# Designing a nanobody against the acetophenone carboxylase beta subunit

The target is the acetophenone carboxylase beta subunit from *Aromatoleum aromaticum*.

Target sequence: MYERIRFTEYLDLDLNDEHWYCHDCGTKLISARESYKKGCLVAERRPHEIHNPVIEGEYSFAPDENWVRILEFYCPGCTRQIETEYLPPGHPITVDIEVDIDSLKARLKKGVIVIKDGKLTKPEAEVLA

Starting nanobody, numbered sequentially: EVQVVESGGGLVQPGGSLRLSCAASGFSFGSSRSKMGWYRQAPGNQHERVAIIIGGDVTHYPDSVKGRFTISRDNAKNTGYLQMNSLKSEDTAVYYCATGWLSRDGYDSDYWGQGTQVTVSS

Computed backbone of the complex, before any changes:
């Protein structure tokens, strides 16, 4: 039985069922062998929808719409925004978190890493016994 | 203060259609950070979300209504809609509109209307 592992402020991994979860509401997103982004609601934004254009001498400070692809990823359960990506036009959605689940479990079994307070850490040596 | 009022409920036969409306004040559906959802509650049950729309035109539906219900909004009228087609007796419930803002902090409150009754029966 593994303690859940917090990977980001908004994203948990449960090694018992190998799934990504929303940290805020606990909604199951998708298999952890997939990108968590595939378990999210995805909104693609134009630059002027997010960046307030400042008309200072009639200039816009928003990025040119042809220069950037803006993606927002939301929890389908609670609508918490889990991630935002800025990408070149035509660039595919990235896989920014990829976990080799089998390797991770093997390292935990060997004690090379441990889960402490929901985080993957090195084991601490106790010398005051 | 945000206020939300539902309308368009009524009695309809199985296979029929209804269109619910959600009028808001103190809240703009045109905001890029807005969300709006439709929920229903039958007696003795908890609320079930039957549709949500977030940002642009991103929508989500549970399997129980997918393909039959369509959520939309008209930003000029600051009004949201739920088009309900092919209604079944199990769709009988009080329907609520809930709206709010998408938040990076996760603590935004949803604002709920009083509900509108939808009854599907012969």
């Amino acid at each position: 039985m593994y303690e859940r592992i917090r990977f980001t402020e908004y994203l948990d991994l449960d090694l018992n069922d190998e799934h990504w979860y929303c940290h805020d509401c606990g909604t199951k997103l998708i298999s952890a062998r997939e990108s968590y982004k595939k378990g999210c609601l995805v909104a693609e934004r134009r630059p002027h929808e997010i960046h307030n254009p400042v008309i200072e001498g009639e200039y816009s400070f928003a990025p040119d719409e042809n220069w950037v692809r803006i993606l927002e990823f939301y929890c389908p359960g609670c609508t918490r925004q889990i991630e935002t990506e800025y990408l070149p036009p035509g660039h595919p959605i990235t896989v920014d978190i990829e976990v080799d689940i089998d390797s991770l479990k093997a390292r935990l079994k060997k004690g090379v890493i441990v889960i402490k307070d929901g985080k993957l850490t090195k084991p601490e040596a106790e010398v005051l016994a | 203060e945000v206020q939300v009022v539902e309308s368009g409920g009524g009695l309809v036969q199985p296979g029929g259609s209804l269109r619910l409306s959600c009028a808001a004040s103190g809240f703009s559906f045109g905001s890029s950070r807005s969300k709006m959802g439709w929920y229903r509650q039958a007696p003795g049950n908890q609320h079930e979300r039957v549709a949500i729309i977030i940002g642009g035109d991103v929508t989500h539906y549970p399997d129980s209504v997918k393909g039959r219900f369509t959520i939309s909004r008209d930003n000029a009228k600051n009004t949201g809609y739920l088009q309900m087609n092919s209604l079944k007796s199990e769709d009988t419930a009080v329907y609520y509109c809930a709206t709010g803002w998408l938040s990076r902090d996760g603590y935004d409150s949803d604002y709920w209307g009083q509900g509108t009754q939808v009854t599907v029966s012969s």

All structures and binding outcomes here are computed predictions, not measurements.

## CDR2 and CDR3

Variant 1 changes binder Ile54 to Leu, Gly56 to Asp and Arg104 to Tyr, and scores below the starting design, which remains the template, the best design so far. In the template's CDR2, Ile54 rests against target Tyr74 and Gly56 grazes target Arg45, while in CDR3 the Arg104 backbone hydrogen-bonds to target Tyr10 and Arg80. The variant has no reliable pose to explain the decline.

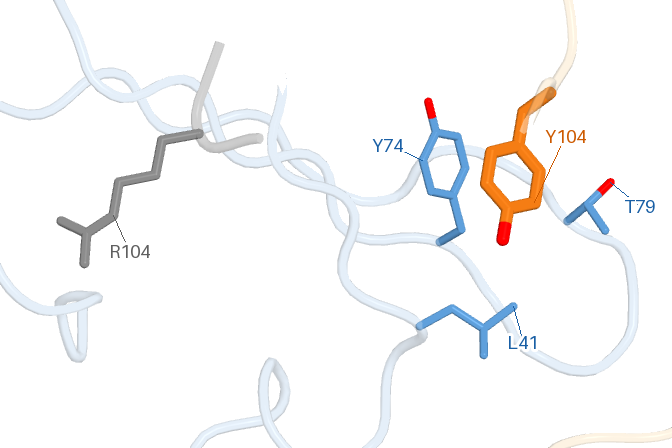
Arg104 to Tyr near target Leu41, Tyr74 and Thr79, with the old binder overlaid on the new pose (old side chain gray, new orange, target blue). Throughout, dashed lines are the polar contacts of just the one model drawn; only those that persist from model to model count as bonds in the text.

Variant 2, binder His60 to Asn and Trp101 to Tyr, is predicted to be tolerated but brings no gain, so the template stays. Asn60 keeps the contact with target Leu41 and adds target Pro76, while neither residue at 101 steadily meets the target. Packing lost at binder Ile54 and Val58 may offset the additions.

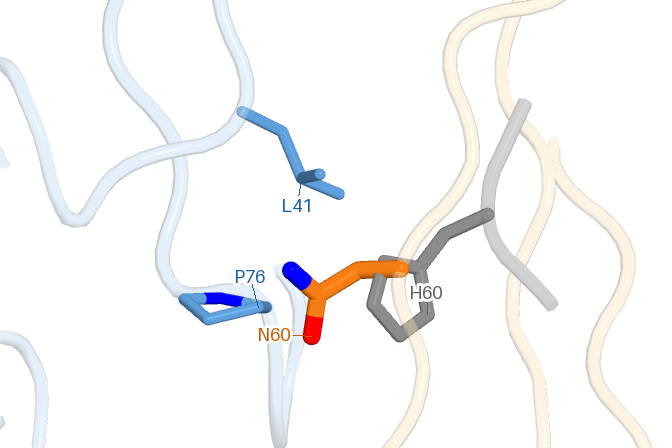
His60 to Asn beside target Leu41 and Pro76.

Variant 3, binder Val58 to Ser and Arg104 to Pro, comes out far ahead in the prediction and becomes the template. Val58 lies against target Ala43, whereas Ser58 meets target Leu41 and Val42 and hydrogen-bonds to the latter's backbone. A small hydroxyl seems to suit this strand. Pro104 retains the backbone bond to target Arg80 and pairs with the backbone of target Gln81, perhaps because its ring steadies the loop. Either substitution, or both, could supply the gain.

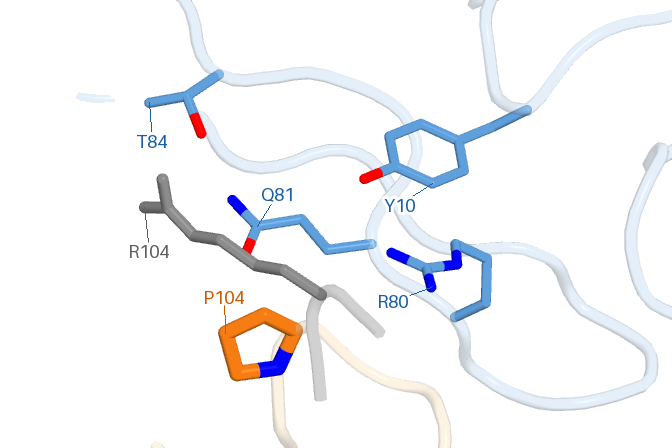
Arg104 to Pro with target Tyr10, Arg80, Gln81 and Thr84.

Variant 4 changes binder Ser103 to Tyr and Pro104 to Met, and the predicted effect is strongly negative. Position 103 goes from glancing contacts to a backbone bond with target Tyr74. Met104 reaches target Ile50 but gives up the bond to target Arg80, and binder Lys35 loses target Thr79. The larger side chains may unseat their neighbours.

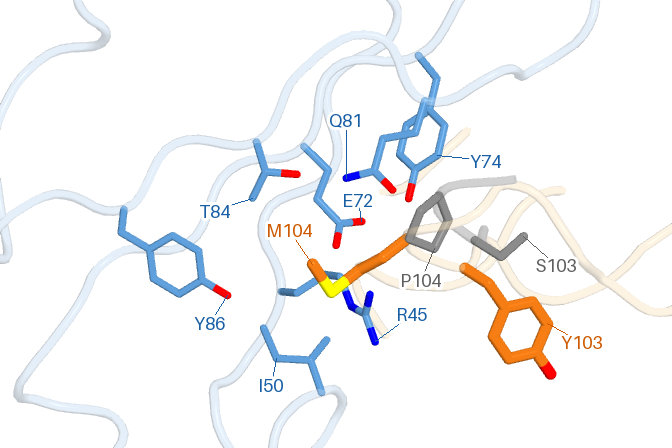
Ser103 to Tyr and Pro104 to Met near target Ile50, Tyr74 and Gln81, old binder overlaid on the new pose.

## Around target Leu41 to Arg45

Variant 5, binder Arg33 to Leu, Ile52 to Phe and Ser58 to Glu, scores far below the template. Leu33 removes a positive charge next to target Arg45, but Phe52 and Glu58 may crowd target Leu41 and Val42, where their smaller predecessors sit. Without a dependable pose, this remains conjecture.

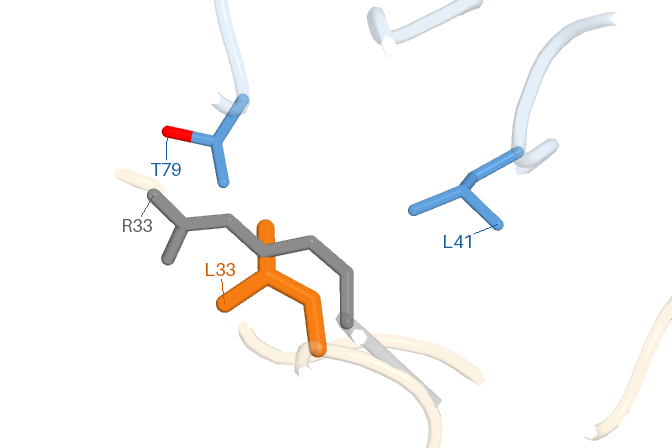
Arg33 to Leu with target Leu41 and Thr79, old binder overlaid on the new pose.

Variant 6, binder Thr59 to Tyr and His60 to Glu, is expected to reduce affinity. Position 59 still only brushes target Leu41, and 60 still lies on target Pro76. The cost may arise elsewhere, since binder Pro104 loses its backbone pairing with target Gln81.

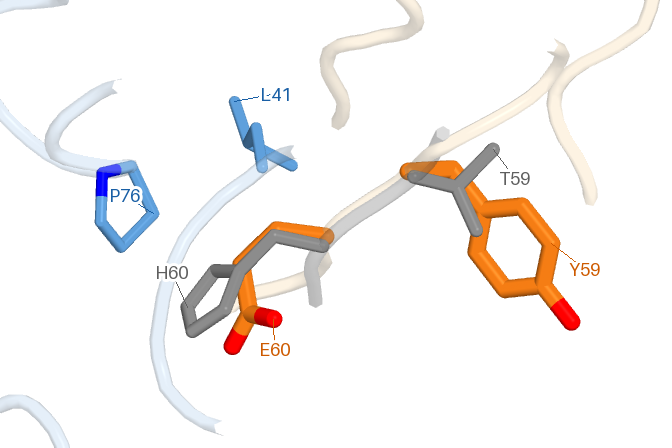
Thr59 to Tyr and His60 to Glu beside target Leu41 and Pro76.

Variant 7 takes binder Ile54 to Leu, Gly55 to Met and Gly106 to Trp, and is predicted to be very damaging. In the template, Ile54 covers target Leu41 and Val42, Gly55 has no stable partner, and Gly106 skims target Cys78 to Arg80. The variant cannot be placed reliably. Replacing glycines may restrict the shapes the loops can adopt.

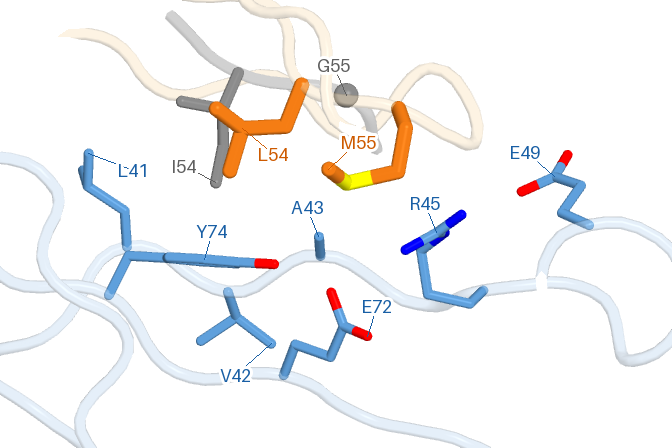
Ile54 to Leu and Gly55 to Met near target Leu41, Val42, Ala43 and Tyr74.

Variant 8, binder Arg33 to Asp and Ile54 to Asp, falls far behind in the prediction. Asp33 could in principle attract target Arg45, but Asp54 puts a charge where isoleucine meets hydrophobic target Leu41 and Val42. That is a plausible penalty, though no trustworthy pose confirms it.

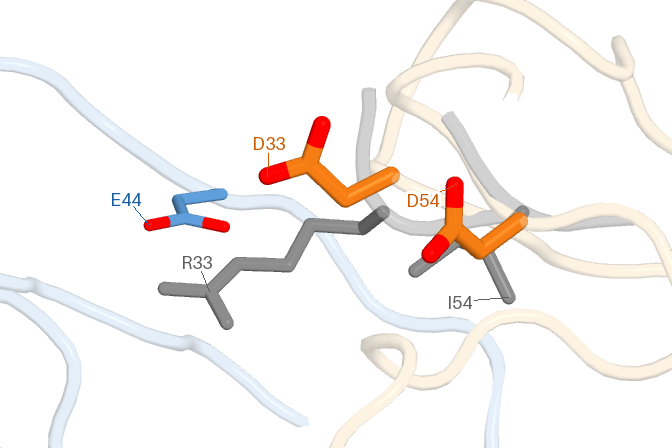
Arg33 to Asp and Ile54 to Asp with target Glu44, old binder overlaid on the new pose.

## Around target Pro76 to Gln81

Variant 9, binder Ser31 to Asp and Tyr107 to Gly, is predicted to be advantageous, and both substitutions enter the template. Position 31 has no steady contact before or after. Tyr107 has none either, but Gly107 forms a backbone-to-backbone hydrogen bond with target Cys78. Glycine may let the chains approach, although its effect is not isolated.

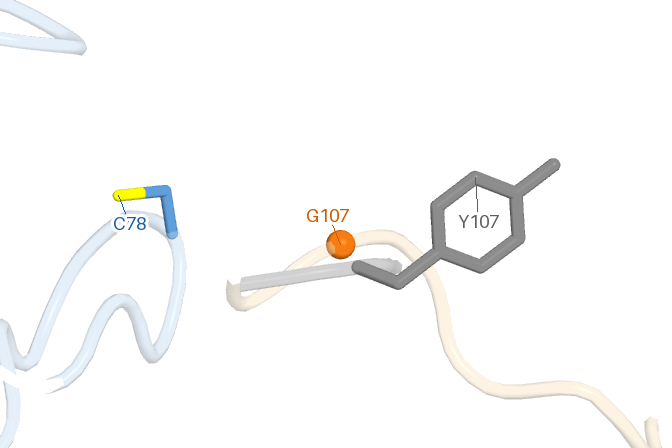
Tyr107 to Gly beside target Cys78.

Variant 10 changes binder Arg33 to Ile, Pro104 to Ser and Asp105 to Trp, and scores below the new template. Ile33 touches target Arg45 without the charge repulsion, and Ser104 keeps the backbone bonds while adding a hydrogen bond to target Gln81. Trp105, however, trades a salt bridge with target Arg80 for a faint contact. That loss, or a floppier loop, may outweigh the gains.

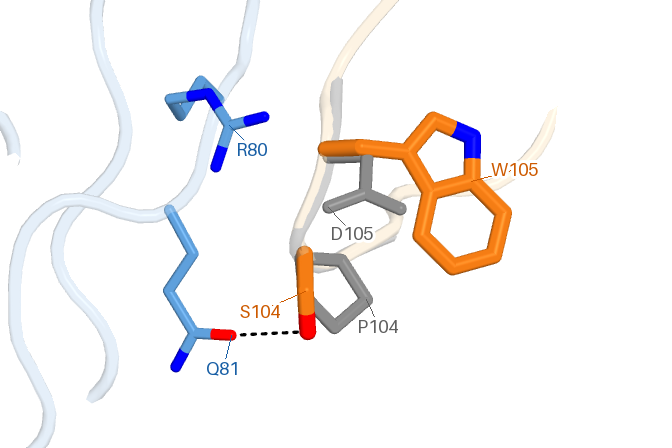
Pro104 to Ser and Asp105 to Trp beside target Arg80 and Gln81.

For variant 11, binder Ser103 to Pro, Asp105 to Arg and Ser109 to Phe, the predicted effect is negative. Position 103 stays marginal and 109 stays unengaged. Arg105 loses the salt bridge to target Arg80 and finds no lasting replacement, which may contribute.

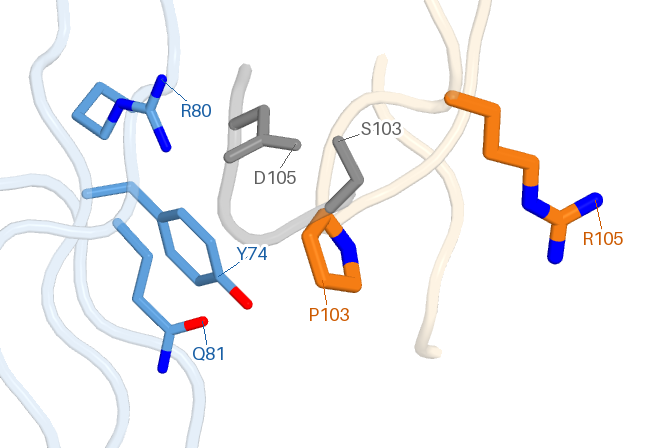
Ser103 to Pro and Asp105 to Arg near target Tyr74, Arg80 and Gln81.

Variant 12, binder Ile52 to Val and Asp105 to Trp, comes out behind in the prediction. Val52 keeps target Leu41 and adds target Pro76, while Trp105 again hardly reaches target Arg80. Suspicion therefore falls on tryptophan, though it is never tried alone.

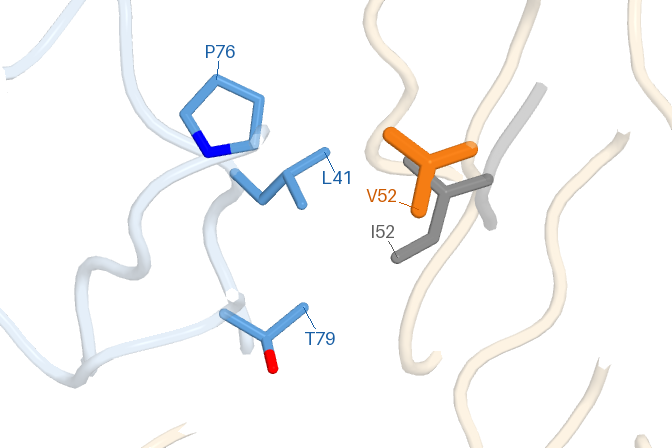
Ile52 to Val with target Leu41, Pro76 and Thr79.

## CDR2 and its neighbouring loops

Variant 13, binder Gly55 to Ile and Ser58 to Ala, is predicted to be damaging. Ile55, like the glycine, only skirts the strand around target Ala43. Ala58 keeps target Leu41 but loses both the packing and the hydrogen bond with target Val42, consistent with a role for the serine hydroxyl.

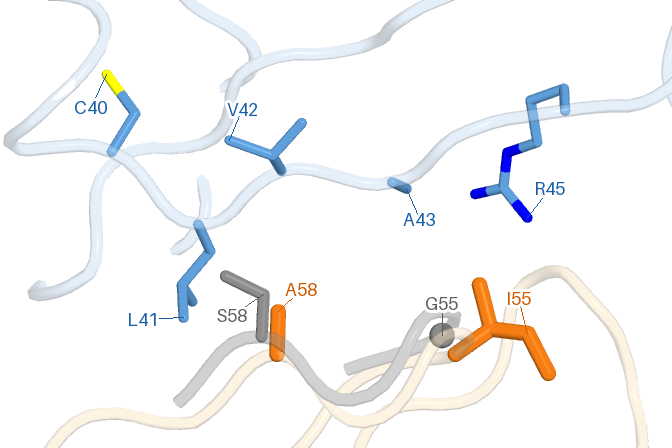
Gly55 to Ile and Ser58 to Ala along target Leu41, Val42 and Ala43.

Variant 14, binder Ser32 to Gln and Ile54 to Leu, scores level with the template and is not kept. Gln32 gives up hydrogen bonds to target Arg45 and Glu49. Leu54 holds target Leu41 but releases target Val42 and Tyr74. These contacts appear dispensable here, and Leu54 alone seems unlikely to explain variants 1 and 7.

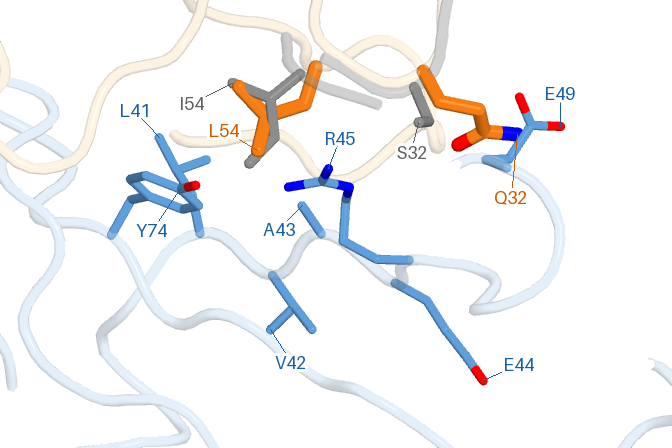
Ser32 to Gln and Ile54 to Leu near target Leu41, Val42, Arg45, Glu49 and Tyr74.

Variant 15 changes binder Ser58 to Ile, Pro104 to Arg and Gly107 to Tyr, and is expected to reduce affinity sharply. The replaced residues hydrogen-bond to the backbones of target Val42, Gln81 and Cys78, respectively. Larger side chains may prevent such close approaches, but the new pose is too uncertain to tell.

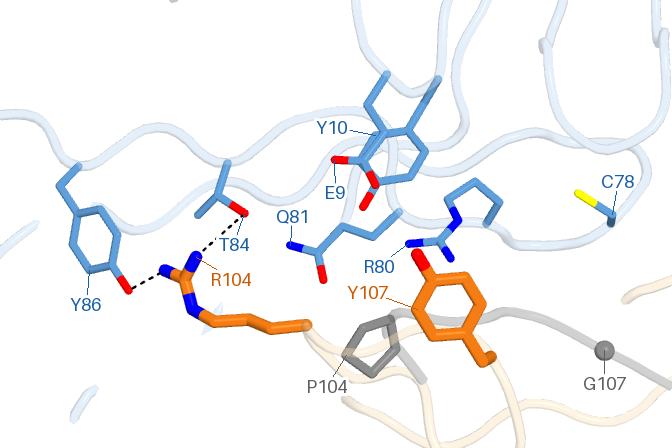
Pro104 to Arg and Gly107 to Tyr near target Cys78, Arg80 and Gln81.

Variant 16 changes binder Gly56 to Ser, His60 to Asn and Asp105 to Lys, and is expected to enhance affinity, so it becomes the template. Where Gly56 has no steady contact, Ser56 hydrogen-bonds to the backbone of target Val42 and rests on target Ala43. Asn60 stays on target Pro76. Lys105 exchanges the salt bridge for packing against target Arg80, presumably through its hydrocarbon stem. The new serine contacts are a plausible source of the gain, but the three effects cannot be separated.

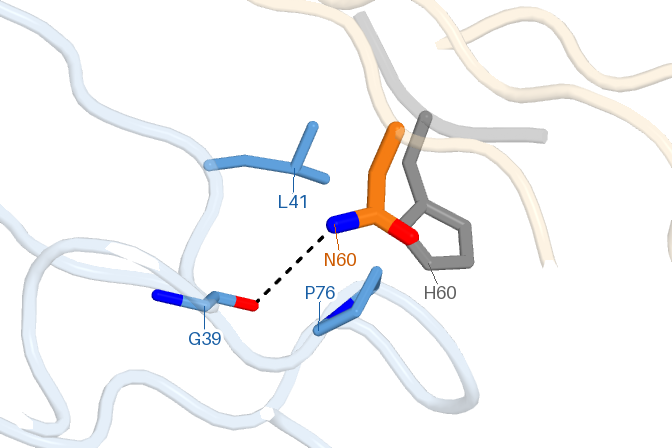
His60 to Asn with target Gly39, Leu41 and Pro76.

## CDR3 and the CDR2 contact surface

Variant 17, binder Trp101 to Tyr and Ser109 to Phe, is predicted to be neutral, leaving the template unchanged. Neither position engages the target steadily before or after, which probably explains the tolerance.

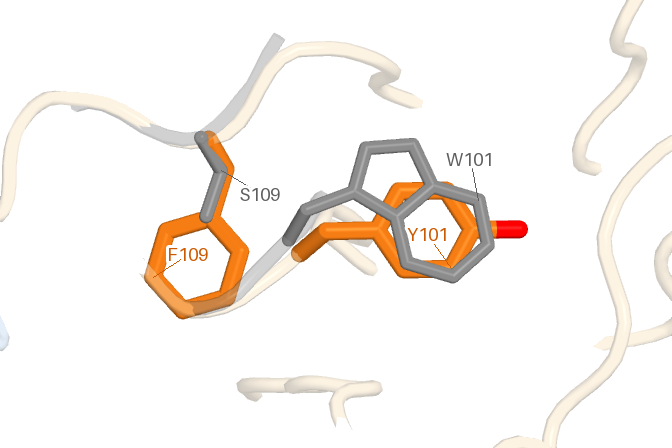
Trp101 to Tyr and Ser109 to Phe, with no target residue near enough to draw.

Variant 18, binder Ser58 to Ile and Lys105 to Asp, scores far below the template. Asp105 restores the salt bridge with target Arg80, but Ile58 loses target Val42, and binder Ile52 comes off target Leu41 and Pro76. Because earlier templates carry Asp105, the bulkier Ile58, which lacks a hydroxyl, is the likelier main cause.

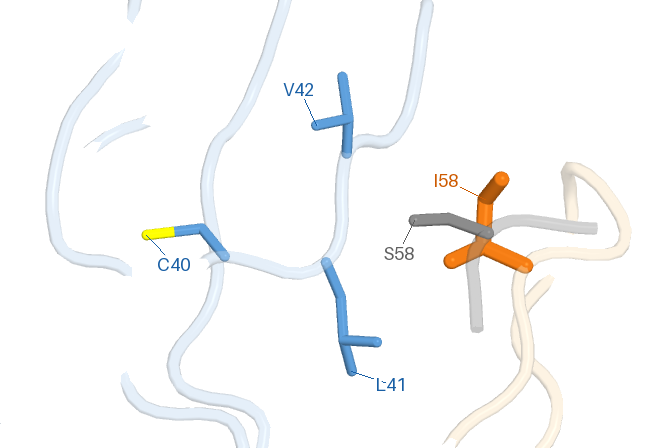
Ser58 to Ile beside target Cys40, Leu41 and Val42.

Variant 19, binder Ile54 to Phe and Gly106 to His, has a negative predicted effect. Phe54 spreads from target Leu41 onto target Ala43 and Tyr74, while His106 loses glycine's light touch on target Cys78 to Arg80. The pose shifts and binder Ser56 loses its bond to target Val42, suggesting that added bulk disturbs the fit.

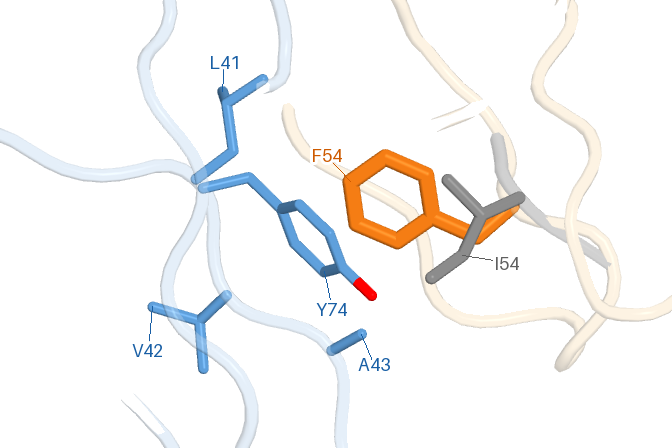
Ile54 to Phe with target Leu41, Val42, Ala43 and Tyr74, old binder overlaid on the new pose.

## The whole interface

The best design is variant 16, which scores far above the start in the prediction. It carries Ser31 to Asp, Gly56 to Ser, Val58 to Ser, His60 to Asn, Arg104 to Pro, Asp105 to Lys and Tyr107 to Gly.

Final sequence: EVQVVESGGGLVQPGGSLRLSCAASGFSFGDSRSKMGWYRQAPGNQHERVAIIIGSDSTNYPDSVKGRFTISRDNAKNTGYLQMNSLKSEDTAVYYCATGWLSPKGGDSDYWGQGTQVTVSS

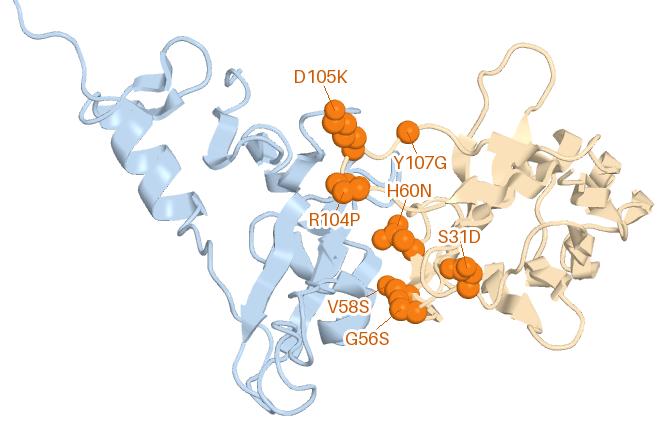
The final complex, with the target pale blue, the binder pale orange and side chains that differ from the start as orange spheres.

The predictions favor a binder that reaches the target's backbone with compact residues, although every preference is inferred from combined substitutions. Binder Ser56 and Ser58 offer hydroxyls to target Val42, while binder Pro104 and Gly107 pair with target Gln81 and Cys78. Aliphatic side chains at binder 52 and 54 cover target Leu41, binder Arg49 and Asn60 meet target Pro76, and binder Lys35 and Leu102 hold target Thr79. At binder 105, the favored designs stay in contact with target Arg80, through lysine or aspartate, without requiring a salt bridge.

The predictions disfavor variants that replace binder Ser58 or Pro104, put a charge or an aromatic ring at 54, place tryptophan or arginine at 105, or add bulk at Gly55 or Gly106.